The target, a YlxR family protein from Bacillota: MKTPIIKKVPMRKCVITGNQFPKKDLLRVVREPDGKVTIDDTGKVRGHGVYLCKDSDVIKAAKKKHILDRFLEIQVPDEIYDELLKKVSQGE

The starting design, a 77-residue minibinder: GEIILLPIKIIIRVGDKEIVKLRILEIPIEDDDDYDDEIFELVKEILLKVALEREEDLEAYVYYNGDLIYKFTVEYN

This is the structural model for those sequences.
Amino acid sequence: MKTPIIKKVPMRKCVITGNQFPKKDLLRVVREPDGKVTIDDTGKVRGHGVYLCKDSDVIKAAKKKHILDRFLEIQVPDEIYDELLKKVSQGE
Amino acid sequence: GEIILLPIKIIIRVGDKEIVKLRILEIPIEDDDDYDDEIFELVKEILLKVALEREEDLEAYVYYNGDLIYKFTVEYN
Repeated sequence: MKTPIIKKVPMRKCVITGNQFPKKDLLRVVREPDGKVTIDDTGKVRGHGVYLCKDSDVIKAAKKKHILDRFLEIQVPDEIYDELLKKVSQGE
Repeated sequence: GEIILLPIKIIIRVGDKEIVKLRILEIPIEDDDDYDDEIFELVKEILLKVALEREEDLEAYVYYNGDLIYKFTVEYN
């Protein structure tokens, strides 16, 4: 009996650019149920998550206009954007 | 997260030909965007049946509100 092989690639949209990428290629920022905003390296943190491109210019633009506040419906501290920028530069 | 009902569209292709289009309006999924297991199990049964009937490799694309959330490839052996 032949058994077909199925491969699954989760896709998500970068909230800043609107472009879609494999989930593993994006940064995830989560508002947890208690209102804490964290960067989720694991994909397992429960909460309202949004995804961003691993691109310094995209993150700098988001920081300048505080774009994540709208998508997460909470004030996102500048420290979150700075940490995202650090992760992109360290991952290069 | 809360349970929400998702409008899901599934497109199955052989090469560049679309062979199946399905809309599923009520999948109960948590609203914290953890869709993986529920959508995978639903789509897996469809893909296996189609691949075995056609004896061909397939691609499937799963959309939520127009956004691609999963891409599947099926290798028929």

The site centred on a lysine-rich strand near the target's N-terminus. The binder's fourth strand paired with it through backbone hydrogen bonds, while its first helix covered the target's Pro4, Ile6 and Lys8. An acidic binder loop reached the target's Arg28 and Arg46. All structures and binding outcomes here were predicted by a model, not measured.

## Mutant 1: N77Q

N77Q, at the binder's C-terminus, ranked about the same as the starting design. Asn77 had hydrogen-bonded to the target's Lys2 and Thr3, whereas the longer glutamine lay against Lys2 and Ile5. The trade was apparently even, and it was not kept.

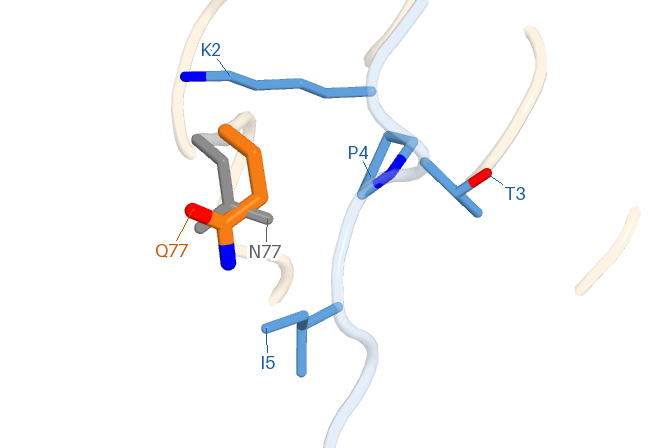
N77Q beside the target's Lys2, Thr3 and Ile5, with the old side chain gray, the new one orange and target residues blue. Here and below, any dashes link polar atoms that lie close in one sampled model; the text counts only contacts that most of the models share.

## Mutant 2: Y76F

The calculation was indifferent to Y76F, in the binder's tail. Tyr76 had rested on the target's Lys2, and phenylalanine only grazed Lys2 and Pro4. Neither the hydroxyl nor that contact seemed to matter much.

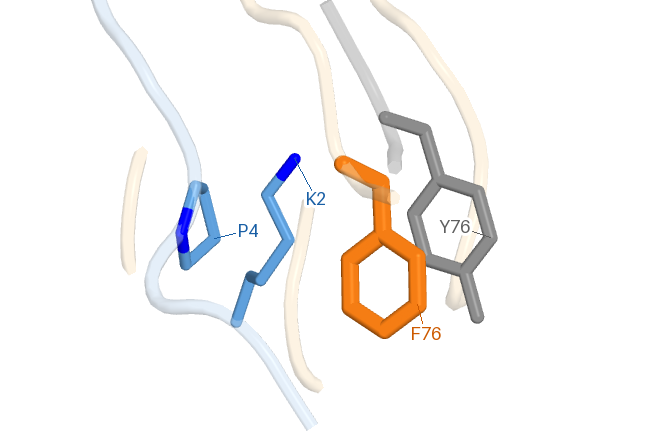
Y76F with the target's Lys2 and Pro4.

## Mutant 3: D33N, L48H, F72M

Combining D33N, L48H and F72M left the ranking essentially unchanged. In the binder's loop, Asn33 gave up a salt bridge to the target's Arg28 for a hydrogen bond to Arg46. The new helix histidine held the target's Pro4 but lost Ile6, and Met72 in the strand covered Lys8 as phenylalanine had. Gains and losses may have cancelled.

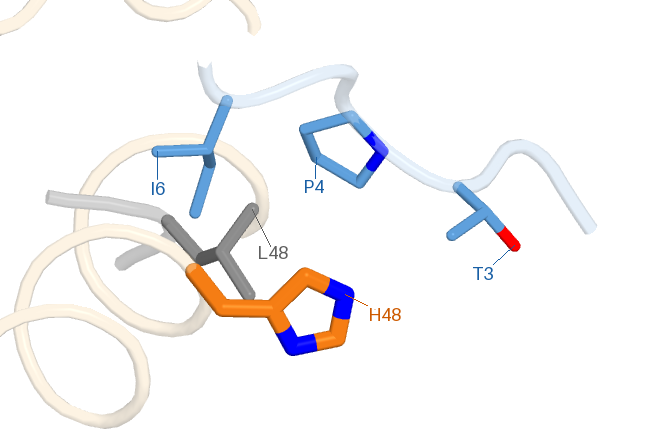
L48H with the target's Thr3, Pro4 and Ile6.

## Mutant 4: L68H

L68H, in the binder's pairing strand, ranked worse. Leu68 had sat against the target's Met11, with its backbone hydrogen-bonded to Gln20. The model could not place the mutant confidently, but a polar ring is plausibly a poor partner for methionine.

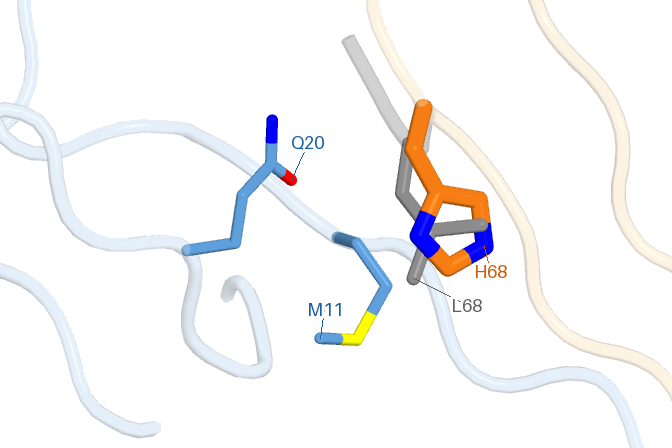
L68H with the target's Met11 and Gln20.

## Mutant 5: L68V

With L68V, predicted binding stayed level with the starting design. Valine preserved both the contact with the target's Met11 and the backbone bond to Gln20. A smaller aliphatic side chain appeared sufficient, though it offered no reason to switch.

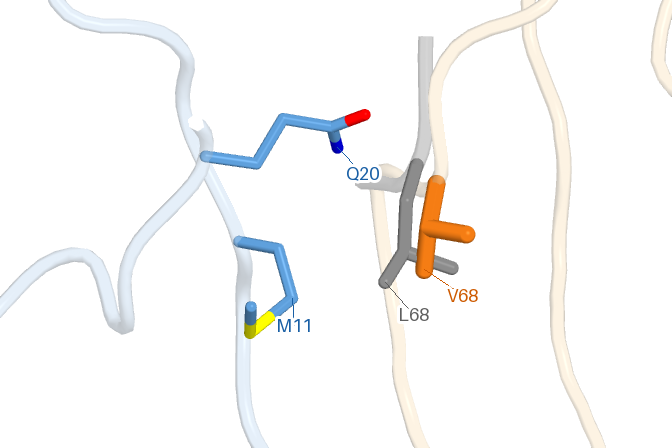
L68V with the target's Met11 and Gln20.

## Mutant 6: K71E

The charge reversal K71E made no real difference to the ranking. This strand residue paired with the target's Val9 through its backbone, which glutamate did equally well while also touching Met11. Main-chain bonding probably explains the tolerance.

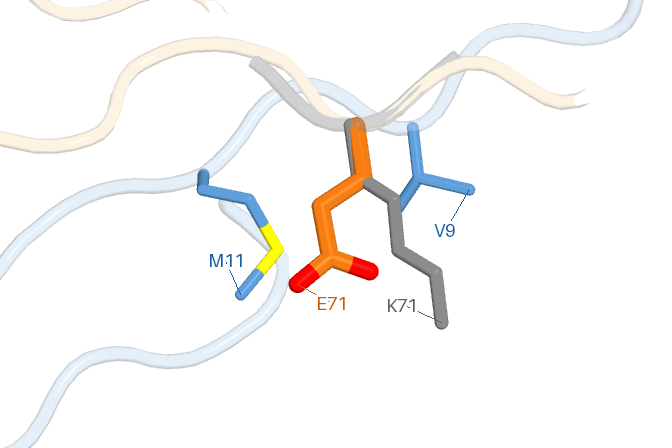
K71E with the target's Val9 and Met11.

## Mutant 7: E30V, L68E, Y76F

The calculation disfavored E30V, L68E and Y76F together, and produced no reliable placement. Valine could not form the binder loop's salt bridge to the target's Arg46, and glutamate put a charge where leucine had met Met11. Y76F had been neutral alone, so the other two are likelier causes.

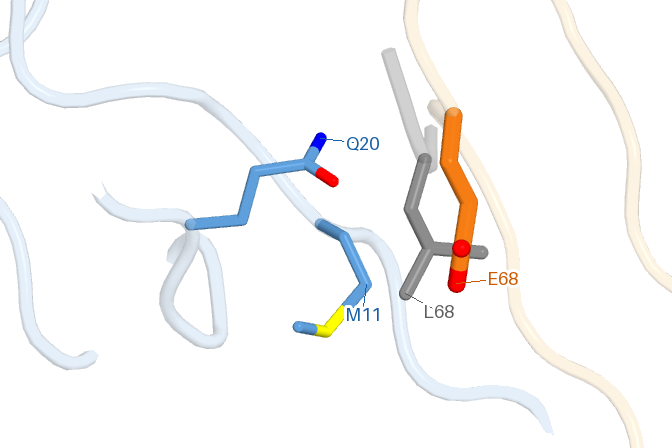
L68E with the target's Met11 and Gln20.

## Mutant 8: K44W, D67L, Y76D

A mutant carrying K44W, D67L and Y76D was predicted to bind worse. Originally, the binder's Lys44 had leaned on the target's Ile6, Asp67 had formed a salt bridge with Lys13, and Tyr76 had touched Lys2. Leucine cannot make that bridge, but with the modelled complex uncertain, no single substitution can be blamed.

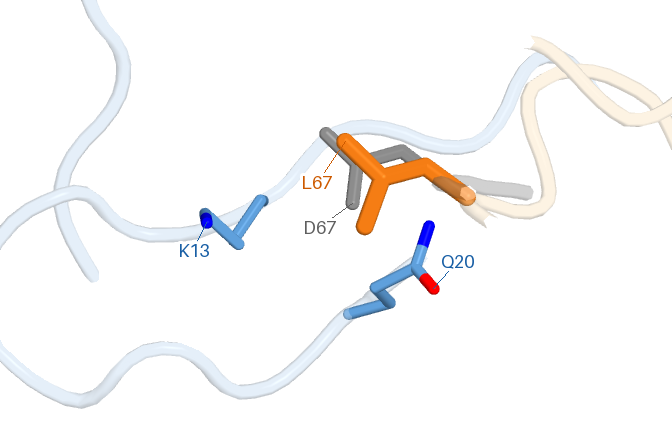
D67L with the target's Lys13 and Gln20.

## Mutant 9: E59I, Y70M, N77Q

E59I, Y70M and N77Q together ranked far better, and this became the best design so far. Position 59, in the binder's third strand, made no lasting target contact before or after. Met70 covered the target's Lys8 and Pro10 as tyrosine had, and Gln77 again lay on Lys2 and Ile5.

The acidic loop also engaged more closely: Asp31 gained a salt bridge to the target's Arg46, Asp32 a hydrogen bond to His48, and Asp33 a contact with Gly49. Since N77Q alone had been neutral, E59I, Y70M or the combination probably helped, perhaps by changing how the binder settled.

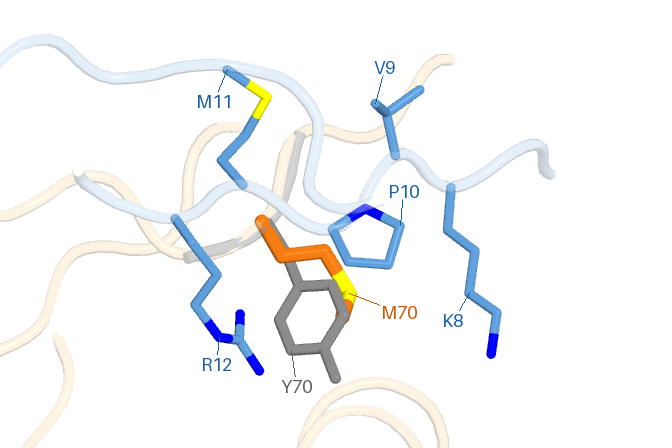
Y70M with the target's Lys8, Pro10 and Arg12.

## Mutant 10: L52Y

L52Y, in the binder's first helix, ranked alongside the best design so far and was not adopted. Tyrosine covered the target's Pro4 as leucine had, while the neighbouring Ala51 lost touch with that proline. The larger ring seemed to add little.

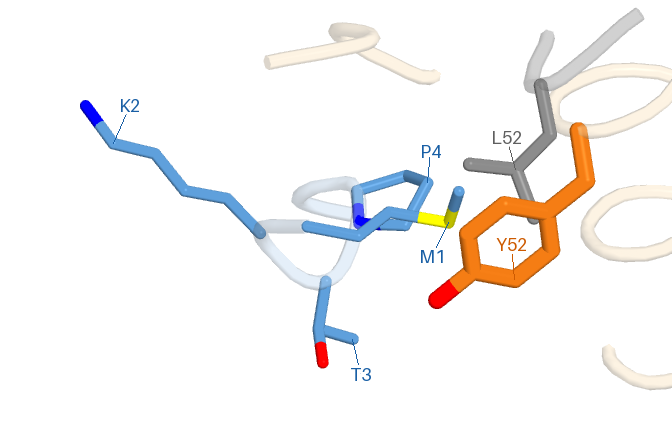
L52Y with the target's Met1 through Pro4.

## Mutant 11: D33N

On its own, D33N was neither favored nor disfavored. The binder's Asp33 had bonded to the target's Arg12, Arg28, Gly49 and Tyr51, whereas asparagine merely rested on Arg46. However, the binder's Asp32 took over the Arg46 salt bridge from Asp31, and Asp34 formed one with Arg12. Spare carboxylates apparently let the loop compensate.

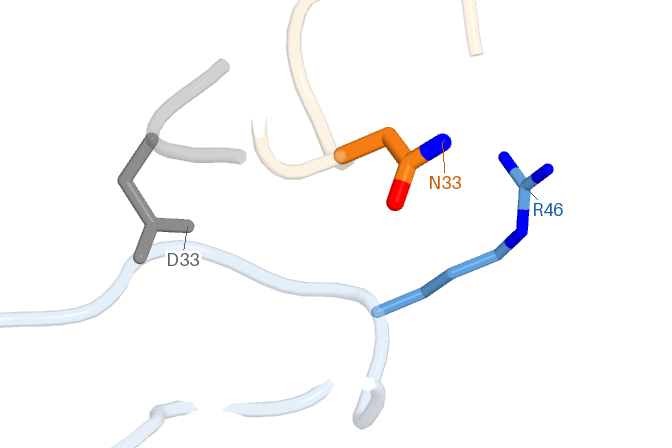
D33N near the target's Arg46, with the old binder laid onto the new pose.

## Mutant 12: D36E, D37R, L48N

The helix substitutions D36E, D37R and L48N ranked far worse. Glu36 retained aspartate's salt bridges to the target's Arg12 and Lys23, and position 37 had no persistent contact either way. Asn48 scarcely reached the target's Pro4 and Ile6, which leucine had covered, and the binder's Met70 lost Pro10. Poorer nonpolar packing and added positive charge near a basic target are both possible causes.

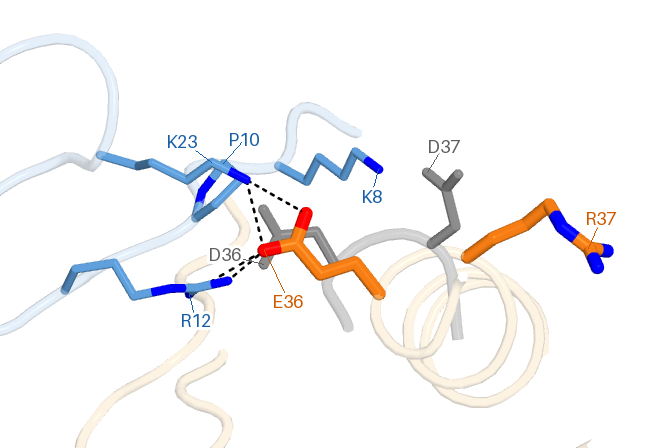
D36E and D37R with the target's Lys8, Pro10, Arg12 and Lys23.

## Mutant 13: Y76M

Y76M left predicted binding about where it was. Methionine settled onto the target's Pro4, which tyrosine had only brushed, but the binder's Ala51 lost its contact there. One contact seemed simply to replace another.

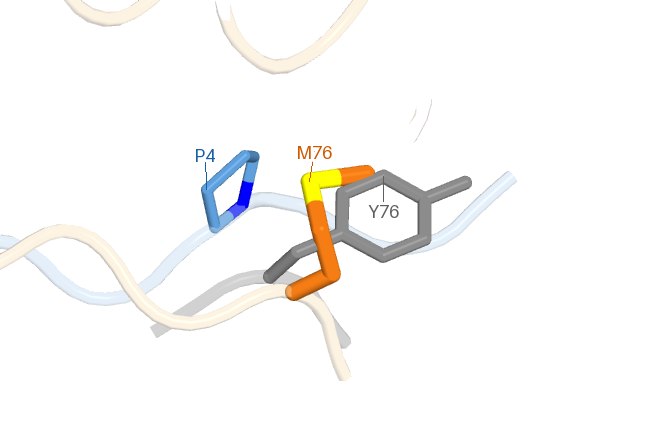
Y76M with the target's Pro4.

## Mutant 14: D36Y

The calculation strongly disfavored D36Y. From the binder's helix, Asp36 had sat against the target's Pro10 and formed salt bridges with Arg12 and Lys23; tyrosine only skimmed Arg12. The acidic loop also lost bonds to the target's Arg12, Arg46 and His48. This single substitution suggests that a compact acid here anchors the surrounding polar network.

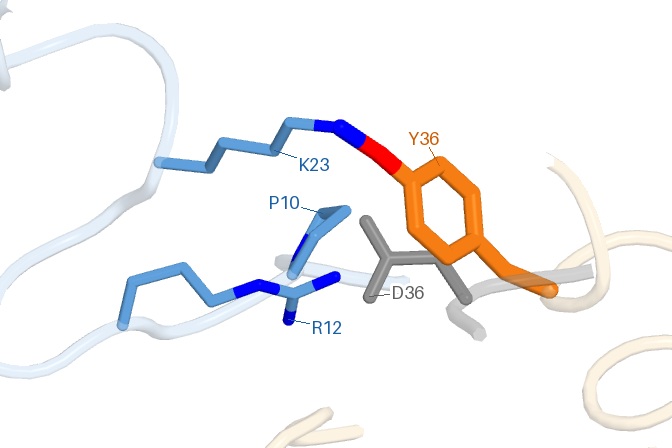
D36Y with the target's Pro10, Arg12 and Lys23.

## Mutant 15: D31N, D67Y, Q77F

D31N, D67Y and Q77F together were predicted to bind much worse. Asn31 lost the loop's salt bridge to the target's Arg46. Tyr67 replaced the bridge to Lys13 with a hydrogen bond and packing against Lys13 and Gln20, while Phe77 kept glutamine's contacts with Lys2 and Ile5. Removing two acids facing basic partners is a plausible cause, though neither was tested alone.

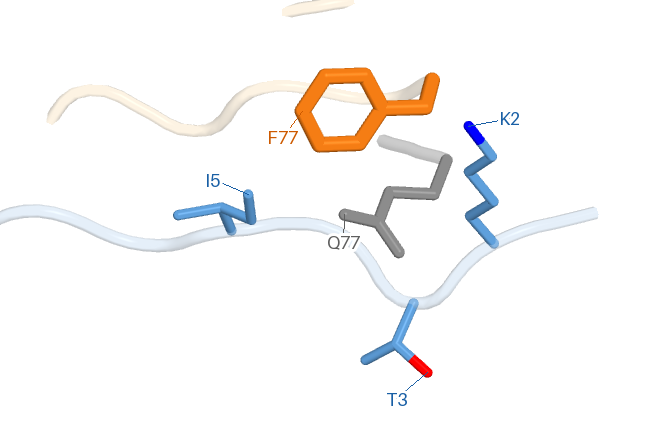
Q77F with the target's Lys2, Thr3 and Ile5.

## Mutant 16: F72Y

F72Y, in the pairing strand, ranked better and became the best design so far. Tyrosine lay across the target's Ile6 and Lys8, just as phenylalanine had. The binder's Phe40 shifted from Lys8 to Ile6, Met70 left Lys8, and Asp31 gained packing on Arg46 and a hydrogen bond to Gly47's backbone. A hydroxyl may suit the polar surroundings of a lysine, but the ring's own contacts do not explain the gain.

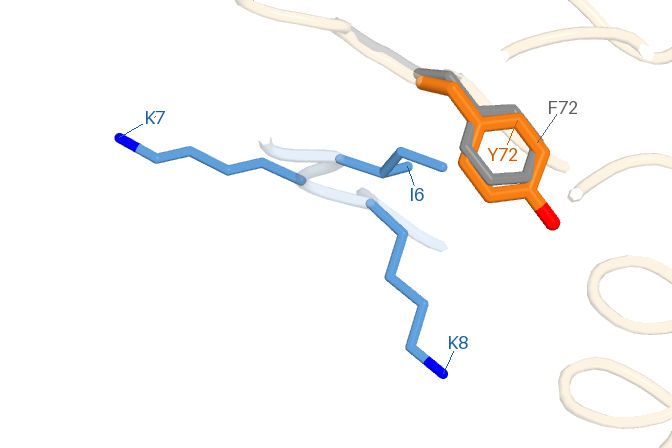
F72Y with the target's Ile6, Lys7 and Lys8.

## Mutant 17: F40Y, L52Y, Y61N

Adding F40Y, L52Y and Y61N gave a far worse ranking. Both new helix tyrosines kept their predecessors' contacts, with Tyr40 also reaching the target's Lys8 and Tyr52 reaching Met1, although the binder's Asp31 lost its bond to Gly47. These contacts hardly explain the drop. L52Y had been neutral earlier, which points toward F40Y or Y61N. The latter, without steady target contact, may have unsettled the binder's third strand.

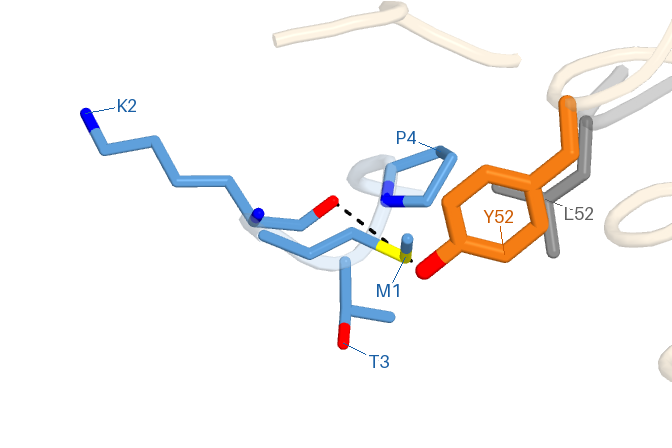
L52Y with the target's Met1 through Pro4.

## Mutant 18: D32N, I69V, V74L

The mutant with D32N, I69V and V74L also ranked far worse. In the strand, Val69 preserved backbone bonds to the target's Met11 and Arg12, and Leu74 added Pro4 to its Ile6 contact. In the loop, Asn32 lost aspartate's hold on the target's His48, and Asp31 let go of Arg46 and Gly47. The loosened loop is a likely cause, but was not isolated.

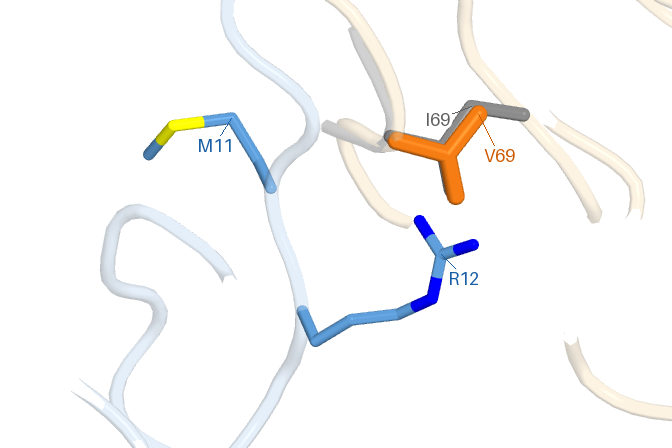
I69V with the target's Met11 and Arg12.

## What the target wants

The best design overall was mutant 16, which carried E59I, Y70M, F72Y and N77Q and ranked far better than the start, with a confidently predicted interface: GEIILLPIKIIIRVGDKEIVKLRILEIPIEDDDDYDDEIFELVKEILLKVALEREEDLIAYVYYNGDLIMKYTVEYQ

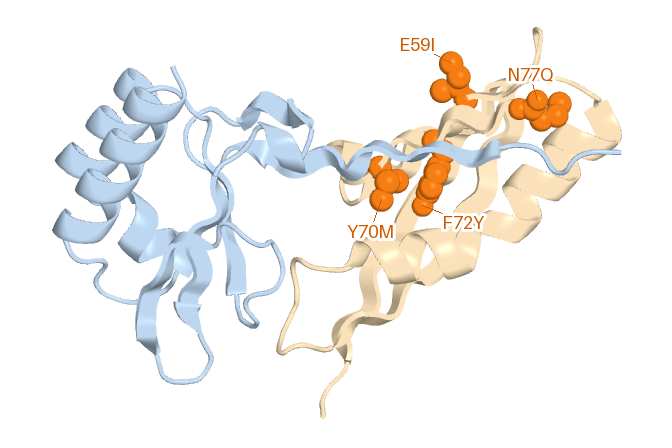
The final complex, with the target pale blue, the binder pale orange and side chains that differ from the start as orange spheres.

The predictions favor a binder that pairs with the target's strand through the backbone of positions 69, 71, 73 and 75. Beside that pairing, they favor an aliphatic side chain at 68 against the target's Met11, and tyrosine at 72 over Ile6 and Lys8. Nonpolar residues at binder positions 40, 48, 52 and 74 covered the target's Pro4 and Ile6. Ile59 and Met70 are worth keeping together, since their effects were never separated.

The predictions also favor acids facing the target's basic residues, most clearly Asp36 between Arg12 and Lys23. The binder's Asp31, Asp32 and Asp67 probably contribute, though that evidence came from combined substitutions. Positions 33, 52, 71, 76 and 77 tolerated some change. The calculations argue against tyrosine in place of the acid at 36, a polar side chain at 68, and removing several acids at once.